Student: The target is a response regulator from Flammeovirgaceae, with this sequence: MDNNNYLIVEDQDIETMVTSRLIKKWFPDLVSTEKRNGKEALEYLSNSKNKFPGMIMVDLIMPIMDGFEFLERYDKTFHSKHPNTIVIVFTTSINPRDKTKALSFKCVSGFLEKPIGKDELMKVLK

The starting binder is a nanobody of 113 residues: DVQLVESGGGLVQPGGSLRLSCAASESISDTDDIAWYRQGPGEQRELVAVILDDDDKLYADSVKGRFTISRDNAKNMVYLLMSNLRPEDTAVYYCNRYTYWPWGQGTQVTVSS

Computed backbone of the complex, before any changes:
Amino acid sequence: MDNNNYLIVEDQDIETMVTSRLIKKWFPDLVSTEKRNGKEALEYLSNSKNKFPGMIMVDLIMPIMDGFEFLERYDKTFHSKHPNTIVIVFTTSINPRDKTKALSFKCVSGFLEKPIGKDELMKVLK
Amino acid sequence: DVQLVESGGGLVQPGGSLRLSCAASESISDTDDIAWYRQGPGEQRELVAVILDDDDKLYADSVKGRFTISRDNAKNMVYLLMSNLRPEDTAVYYCNRYTYWPWGQGTQVTVSS
């Protein structure tokens, strides 16, 4: 990761809170920014006043703009400008087609099933 | 292979209470973060409550103020006390650790008049 800032894109508050608490326990230096859907995440990433994150964790199932639409727009707009940002899909979906589709985006570095584990996250970060 | 055994489910009227229990077939560490999930008919499994290894407790908005998660590490038990139950709480309830711990069979909770 290029810096200690990461972005969580997740609509459910309990999932965001658990994820940020676990990551803080595992990697105390990391600092989260949290957005509730893909649209808010893209607005945040588009704002030059914000530090672009070193890691993005995005859920597939969200209202307004889901994770697939987010990945499509991210891949088109941001990936080439930020090649070192690690993009991870984290989701409850066990549908193999969702995994295949998510990994088809050039920007995606990993696909993690919830609940996330330290070892699985470390494998993607390395 | 570790198994989780959920129990304490049943049929209850709206406004009623139940206490769910989760027993592990092997010892649970004091450092484990333990969660309860539920899956309603035709729905995805959703996270309901978590007790972290520092005993901090997190709840889904839909159950805040009604559900209480707790654990007794000496007995390898985790509990979910559910109060003021509503029909939308009808689901199969599962407990799990944030590890590779396999899912148990769950315990059915049905809230119906």

Where do the two meet?

Tutor: Mostly along a target helix. Numbering each chain sequentially, without an antibody scheme, the target offers a hydrophobic strip of I14, M17, V18 and L22, with P115 on a nearby loop. Binder residues L47, V50, L58 and Y98 cover this surface. Beside it, target R21 forms salt bridges with binder D54 and D56, and target K25 with binder D33 and D53. These structures, like every change in binding we discuss, come from computation and not from measurement.

Student: Call the best design so far the template, with each mutant made from it. What does D53->N/Y59->F do to the starting binder?

Tutor: Predicted binding stays about the same. In CDR2, the neutral N53 gives up the salt bridge to target K25, while position 59 only grazes target I14 with either ring. That bridge seems dispensable, perhaps because binder D33 also pairs with the lysine.

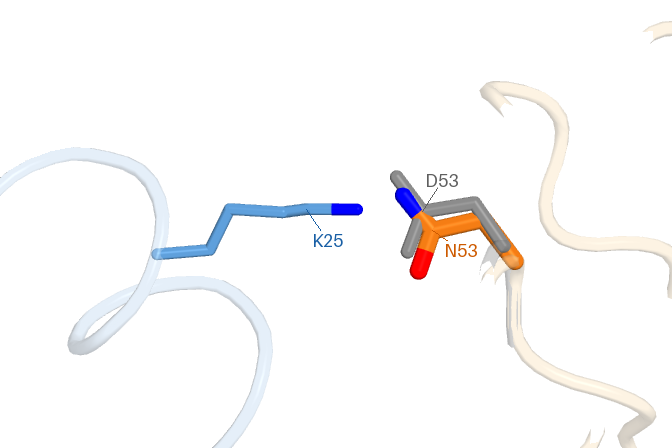
D53->N beside target K25, with the old side chain in gray, the new one in orange and the target in blue. The close-ups each come from a single predicted structure, whose polar contacts are dashed; some don't hold up in repeat predictions, and the text doesn't count them.

Student: What about D54->L/Y59->H/Y100->F?

Tutor: This mutant is level with the template in silico. L54 loses the salt bridge to target R21, and F100 in CDR3 no longer rests against target E120. H59 stays marginal, and binder L58 picks up contact with R21. The lost contacts may be minor, or the new one may offset them.

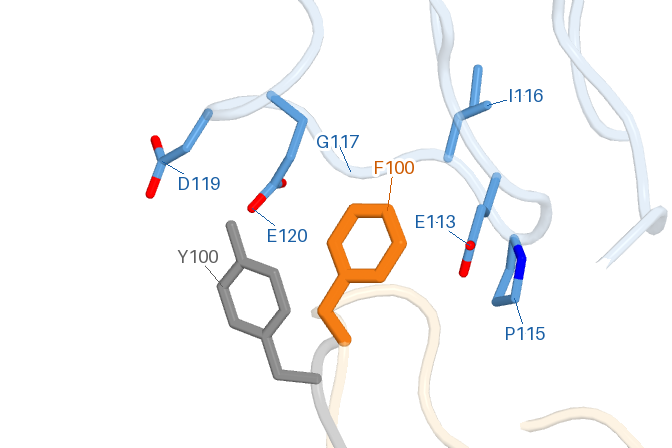
Y100->F, with target residues including P115 and E120.

Student: And D33->V/V50->W/D56->A?

Tutor: It is predicted to bind far worse. No reliable arrangement of the complex emerges, so there are no new contacts to interpret. The substitutions remove acidic partners of target K25 and R21, and put a bulky indole where a small valine meets target V18. Lost charge pairing and crowding are both plausible causes.

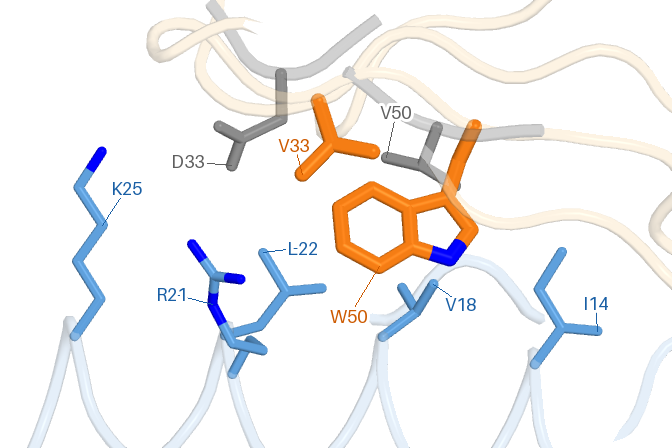
V50->W and D33->V, with target residues including V18, R21 and K25.

Student: How does D33->E/D55->G/T99->A fare?

Tutor: The modelled interface improves, and this becomes the template. E33 in CDR1 keeps the salt bridge to target K25. A99 in CDR3 settles against target P115, where threonine has no stable contact, while position 55 stays off the target. Framework Q44 gains contact with target I61 and a hydrogen bond to target T92, although binder V50 leaves target V18. The binder may sit better against the target's loops, but no single substitution can take the credit.

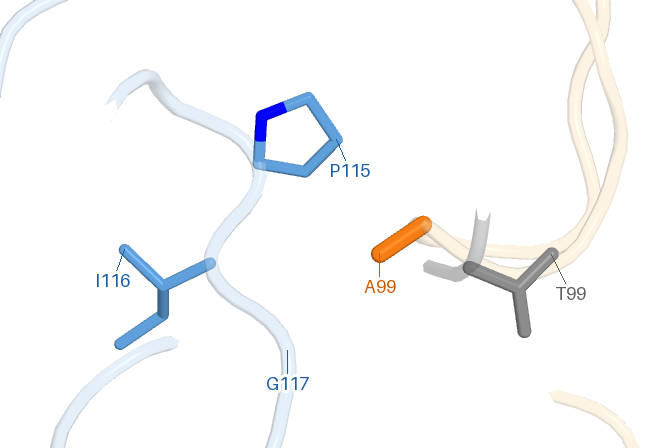
T99->A, with target P115, I116 and G117.

Student: From there, what happens with E33->D/D54->Y/A99->V?

Tutor: It is predicted to weaken binding. D33 still pairs with target K25 and V99 still meets target P115, but Y54 loses the bridge to target R21. An earlier mutant tolerates that loss, so the shorter acid or the branched valine may also matter. The contacts do not settle it.

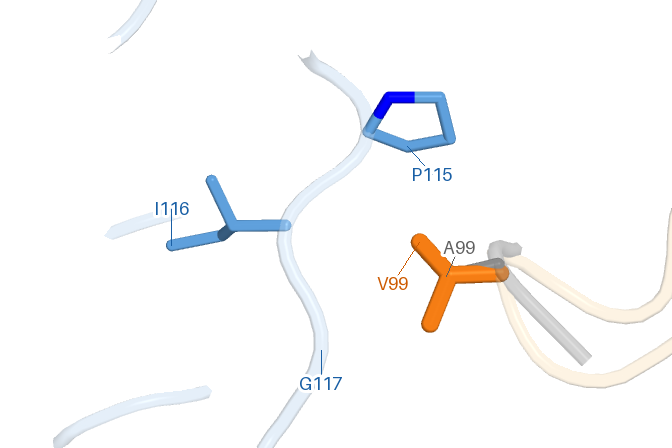
A99->V, with target P115, I116 and G117.

Student: And L52->T/Y98->I/A99->L?

Tutor: That underperforms in silico. Binder Y98 spans target V18, L22 and P115, whereas I98 reaches only L22, and binder Q44 loses its packing against target I61. T52 stays against target R21, L99 meets target L22 and W26, and binder E33 gains a bridge to R21. These additions apparently cannot make up for the losses.

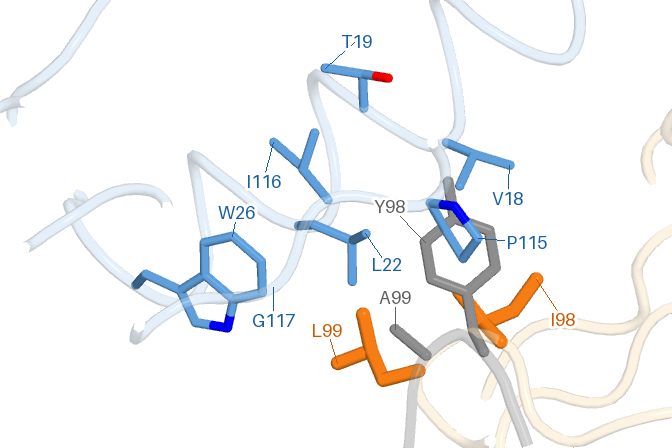
Y98->I and A99->L, with target residues including V18, L22, W26 and P115.

Student: What does I34->S/D56->E do?

Tutor: It is predicted to strengthen binding, and both substitutions are carried forward. In the outgoing template, D56 only brushes target R21. Glutamate, longer by one methylene, forms a salt bridge with it. Binder V50 also regains target V18, and binder N96 meets target P115. Extra reach is a reasonable explanation, though position 34, which has no stable target contact before or after, could contribute indirectly.

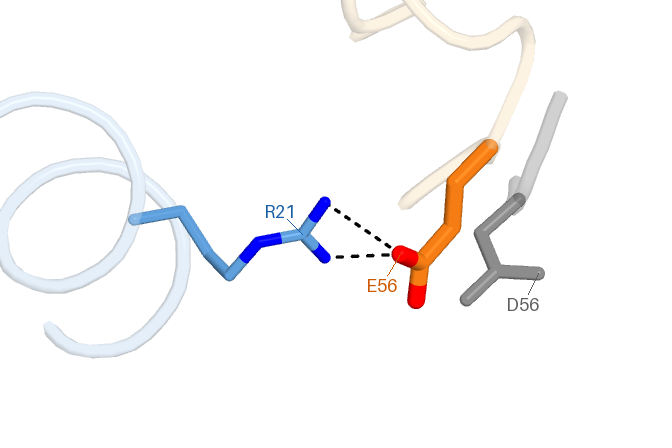
D56->E, with target R21.

Student: How about E33->L/Y100->G on this template?

Tutor: The modelled interface is about as good as before. L33 keeps contact with target L22 and adds P115, but cannot form the bridge to target K25. Binder D32 takes over that bridge, and also packs against target W26 and hydrogen bonds to it. G100 sheds only a faint contact with target E120, while binder Y98 loses its hold on target V18, L22 and P115. Gains and losses seem to cancel.

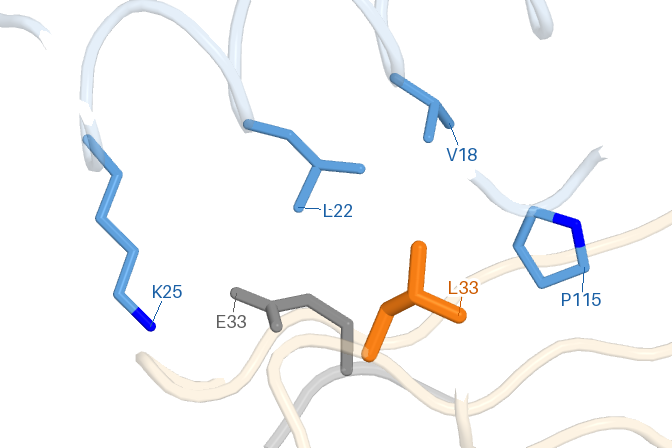
E33->L, with target V18, L22, K25 and P115.

Student: And V50->I/D53->I?

Tutor: The pair is predicted to destabilize the complex greatly. I50 still touches target V18, and I53 lies against target K25 without a charge to pair with it. Binder E33 loses both K25 and target L22, and framework Y37 leaves target P115, while binder A60 and D61 gain contact with target I14 and D13. I would infer that added bulk shifts the binder, and that losing both bridges to K25 is costly.

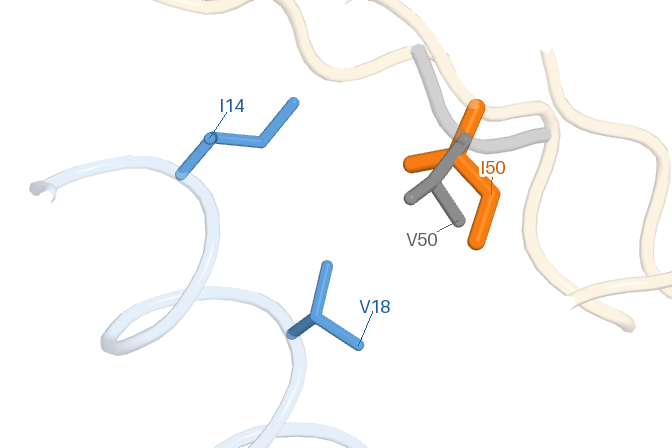
V50->I, with target I14 and V18.

Student: What comes of T31->D/D53->G/Y98->R?

Tutor: This mutant is predicted to bind worse. D31 in CDR1 gains a backbone hydrogen bond with target K25, but G53 loses all stable contact with that lysine. R98 merely skims target P115, giving up the tyrosine's packing there and on V18 and L22. Since the bridge from position 53 can be spared, the likelier problem is a charged side chain replacing a ring on a hydrophobic patch.

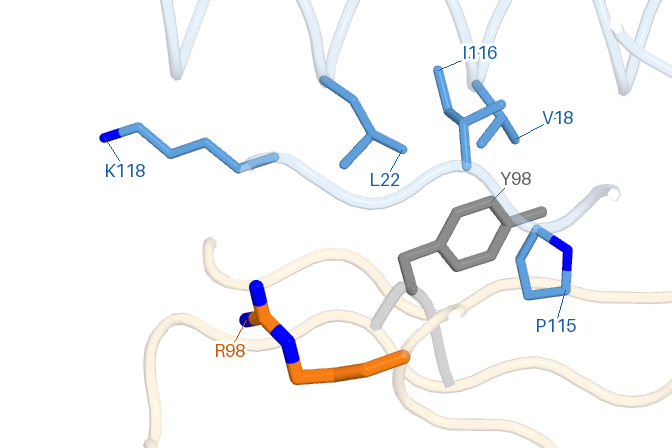
Y98->R, with target residues including V18, L22 and P115.

Student: And L52->F/D53->S/Y59->F?

Tutor: There is little change in predicted binding. F52 keeps contact with target R21 and extends to V18, and binder E56 now packs against R21 too. S53 loses the bridge to target K25, and F59 remains peripheral. The added packing may balance a small loss, and the template stays.

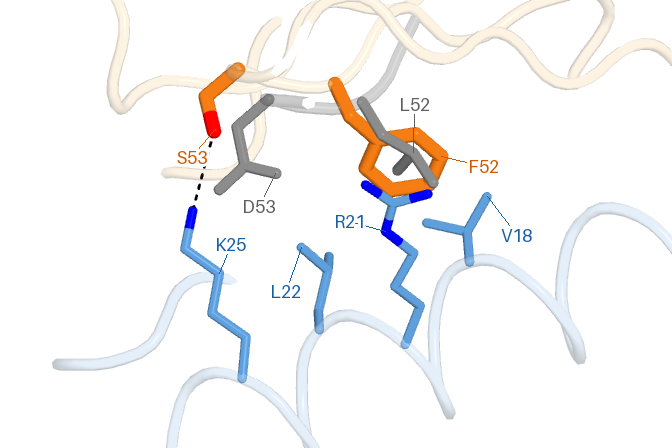
L52->F and D53->S, with target V18, R21, L22 and K25.

Student: What about T31->D/E33->V/L52->I?

Tutor: The modelled interface deteriorates. V33 loses the bridge to target K25 and hardly reaches target L22, I52 nearly loses target R21, and D31 finds no stable partner. Valine and isoleucine both branch close to the backbone, which may suit these positions poorly. Even isomers such as leucine and isoleucine need not fill the same space.

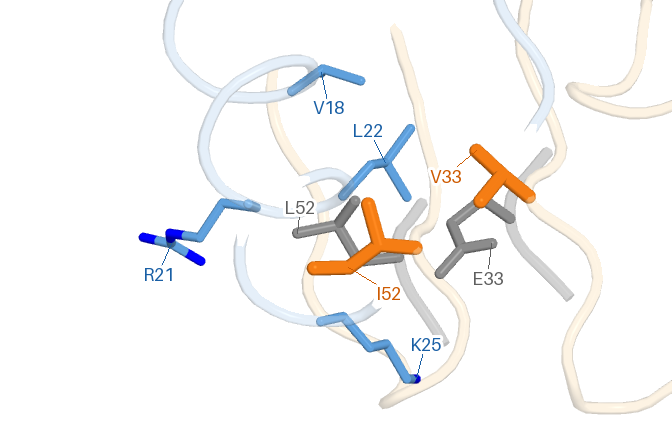
L52->I and E33->V, with target V18, R21, L22 and K25.

Student: How does Y59->W/R97->K/Y98->S compare?

Tutor: It underperforms by a wide margin in silico. S98 retains only a trace of contact with target P115 and none with V18 or L22, and binder Y37 loses P115 as well. Positions 59 and 97 have little contact before or after. The loss of the large aromatic surface at 98 is therefore the most direct explanation, although it is not isolated.

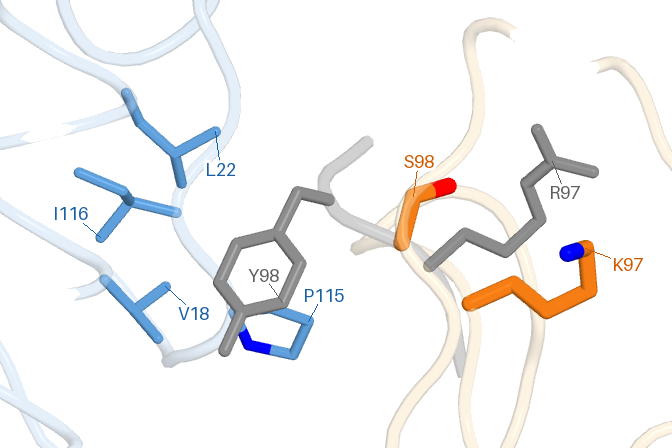
Y98->S and R97->K, with target V18, L22, P115 and I116.

Student: And L52->D/L58->M/N96->G?

Tutor: This is predicted to weaken binding sharply. D52 forms a salt bridge with target R21, but binder E56 loses its own, so the arginine just changes partners. M58 keeps target M17 and V18 but trades I14 for R21. G96 leaves target P115 as binder W101 meets it, and binder D53 no longer packs against target K25. A new salt bridge seems to be worth little when it displaces another and packing is lost too.

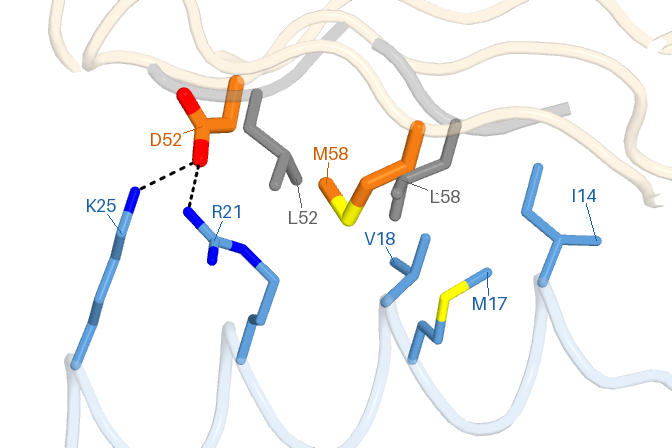
L58->M and L52->D, with target residues including I14, M17, V18 and R21.

Student: What does E33->I/L58->F give?

Tutor: A mutant predicted to bind much worse. I33 keeps target L22 but loses the bridge to K25, and binder D53 loses its packing on that lysine. F58 touches target I14 and M17 but misses V18. A flat ring may follow this helix less well than leucine, and here binder D32 does not step in at K25.

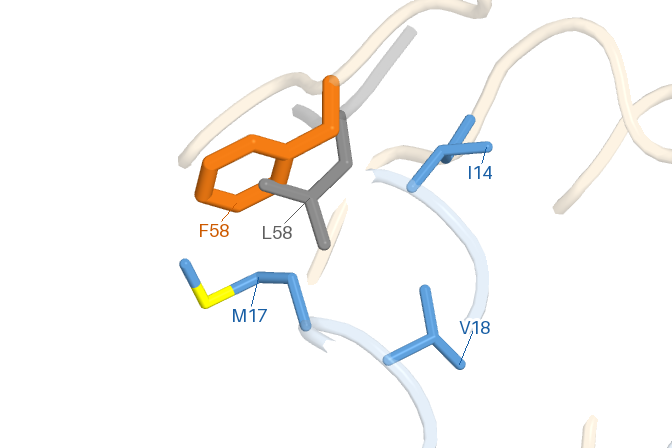
L58->F, with target I14, M17 and V18.

Student: And E33->L/D53->G/D54->N?

Tutor: It roughly matches the template in silico. Positions 33 and 53 both lose their bridges to target K25, while 54 has no stable contact either way. L33 lies against target L22 and P115, binder D32 engages target K25 and W26, and binder Y98 loses its packing. Both mutants containing L33 show this rearrangement, suggesting that leucine supports an alternative fit in which the patch is partly covered and K25 still has an acidic partner.

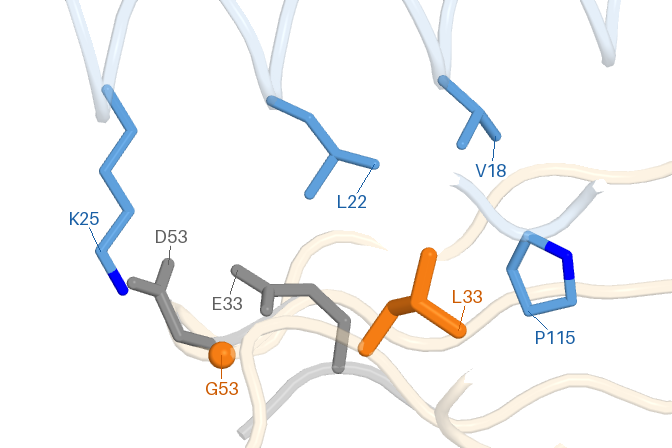
E33->L and D53->G, with target V18, L22, K25 and P115.

Student: What happens with E33->D/L52->Y/Y98->L?

Tutor: The modelled interface deteriorates severely. D33 loses the bridge to target K25 and only grazes L22. Y52 keeps target R21, but L98 holds only target V18. Binder L47 gains V18, yet binder V50, Y37 and D53 lose their packing on target V18, P115 and K25, respectively. Shortening the side chains at both 33 and 98 probably leaves the area around L22 poorly covered.

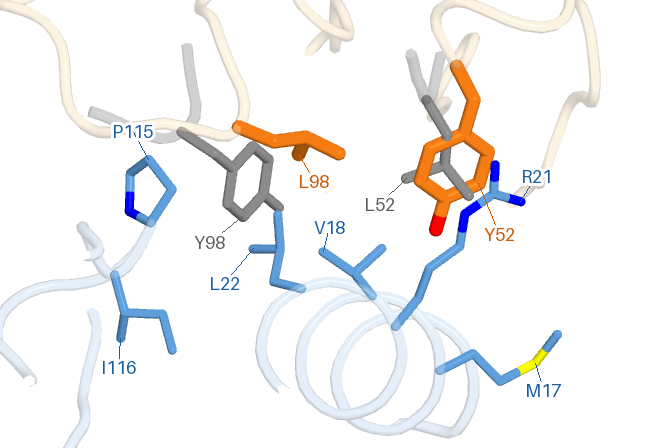
Y98->L and L52->Y, with target residues including V18, R21, L22 and P115.

Student: Which design is best overall?

Tutor: The one carrying D33->E/I34->S/D55->G/D56->E/T99->A. It has a confidently modelled interface and is predicted to bind far better than the start. Its sequence is: DVQLVESGGGLVQPGGSLRLSCAASESISDTDESAWYRQGPGEQRELVAVILDDGEKLYADSVKGRFTISRDNAKNMVYLLMSNLRPEDTAVYYCNRYAYWPWGQGTQVTVSS

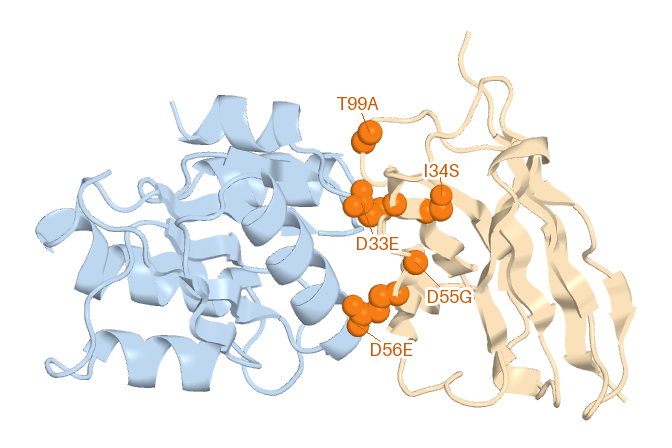
The final complex, with the target in pale blue, the binder in pale orange and the side chains that differ from the start as orange spheres.

Student: So what does this target want from a binder?

Tutor: The predictions favor closely fitted hydrophobic cover for the helix, with binder L47 on target I14, V50 on V18, and L58 across I14, M17 and V18. The binder's aromatic Y98 links target V18 and L22 to P115, which binder Y37, N96 and W103 also surround. Framework Q44 and R45 add contacts with target I61 and T92.

They also favor acids that can reach the two basic residues: binder E56 for target R21, with L52 packed alongside, and binder E33 for target K25. Leucine at 33 is tolerated where D32 takes over the bridge. The binder's D53 can be spared in several settings, and Y100 is replaceable.

What they disfavor is more bulk at binder position 50, methionine or phenylalanine at 58, a nonaromatic residue at 98, and valine or isoleucine at 33. Each of those appears only alongside other substitutions, so these warnings are inferred from recurring patterns.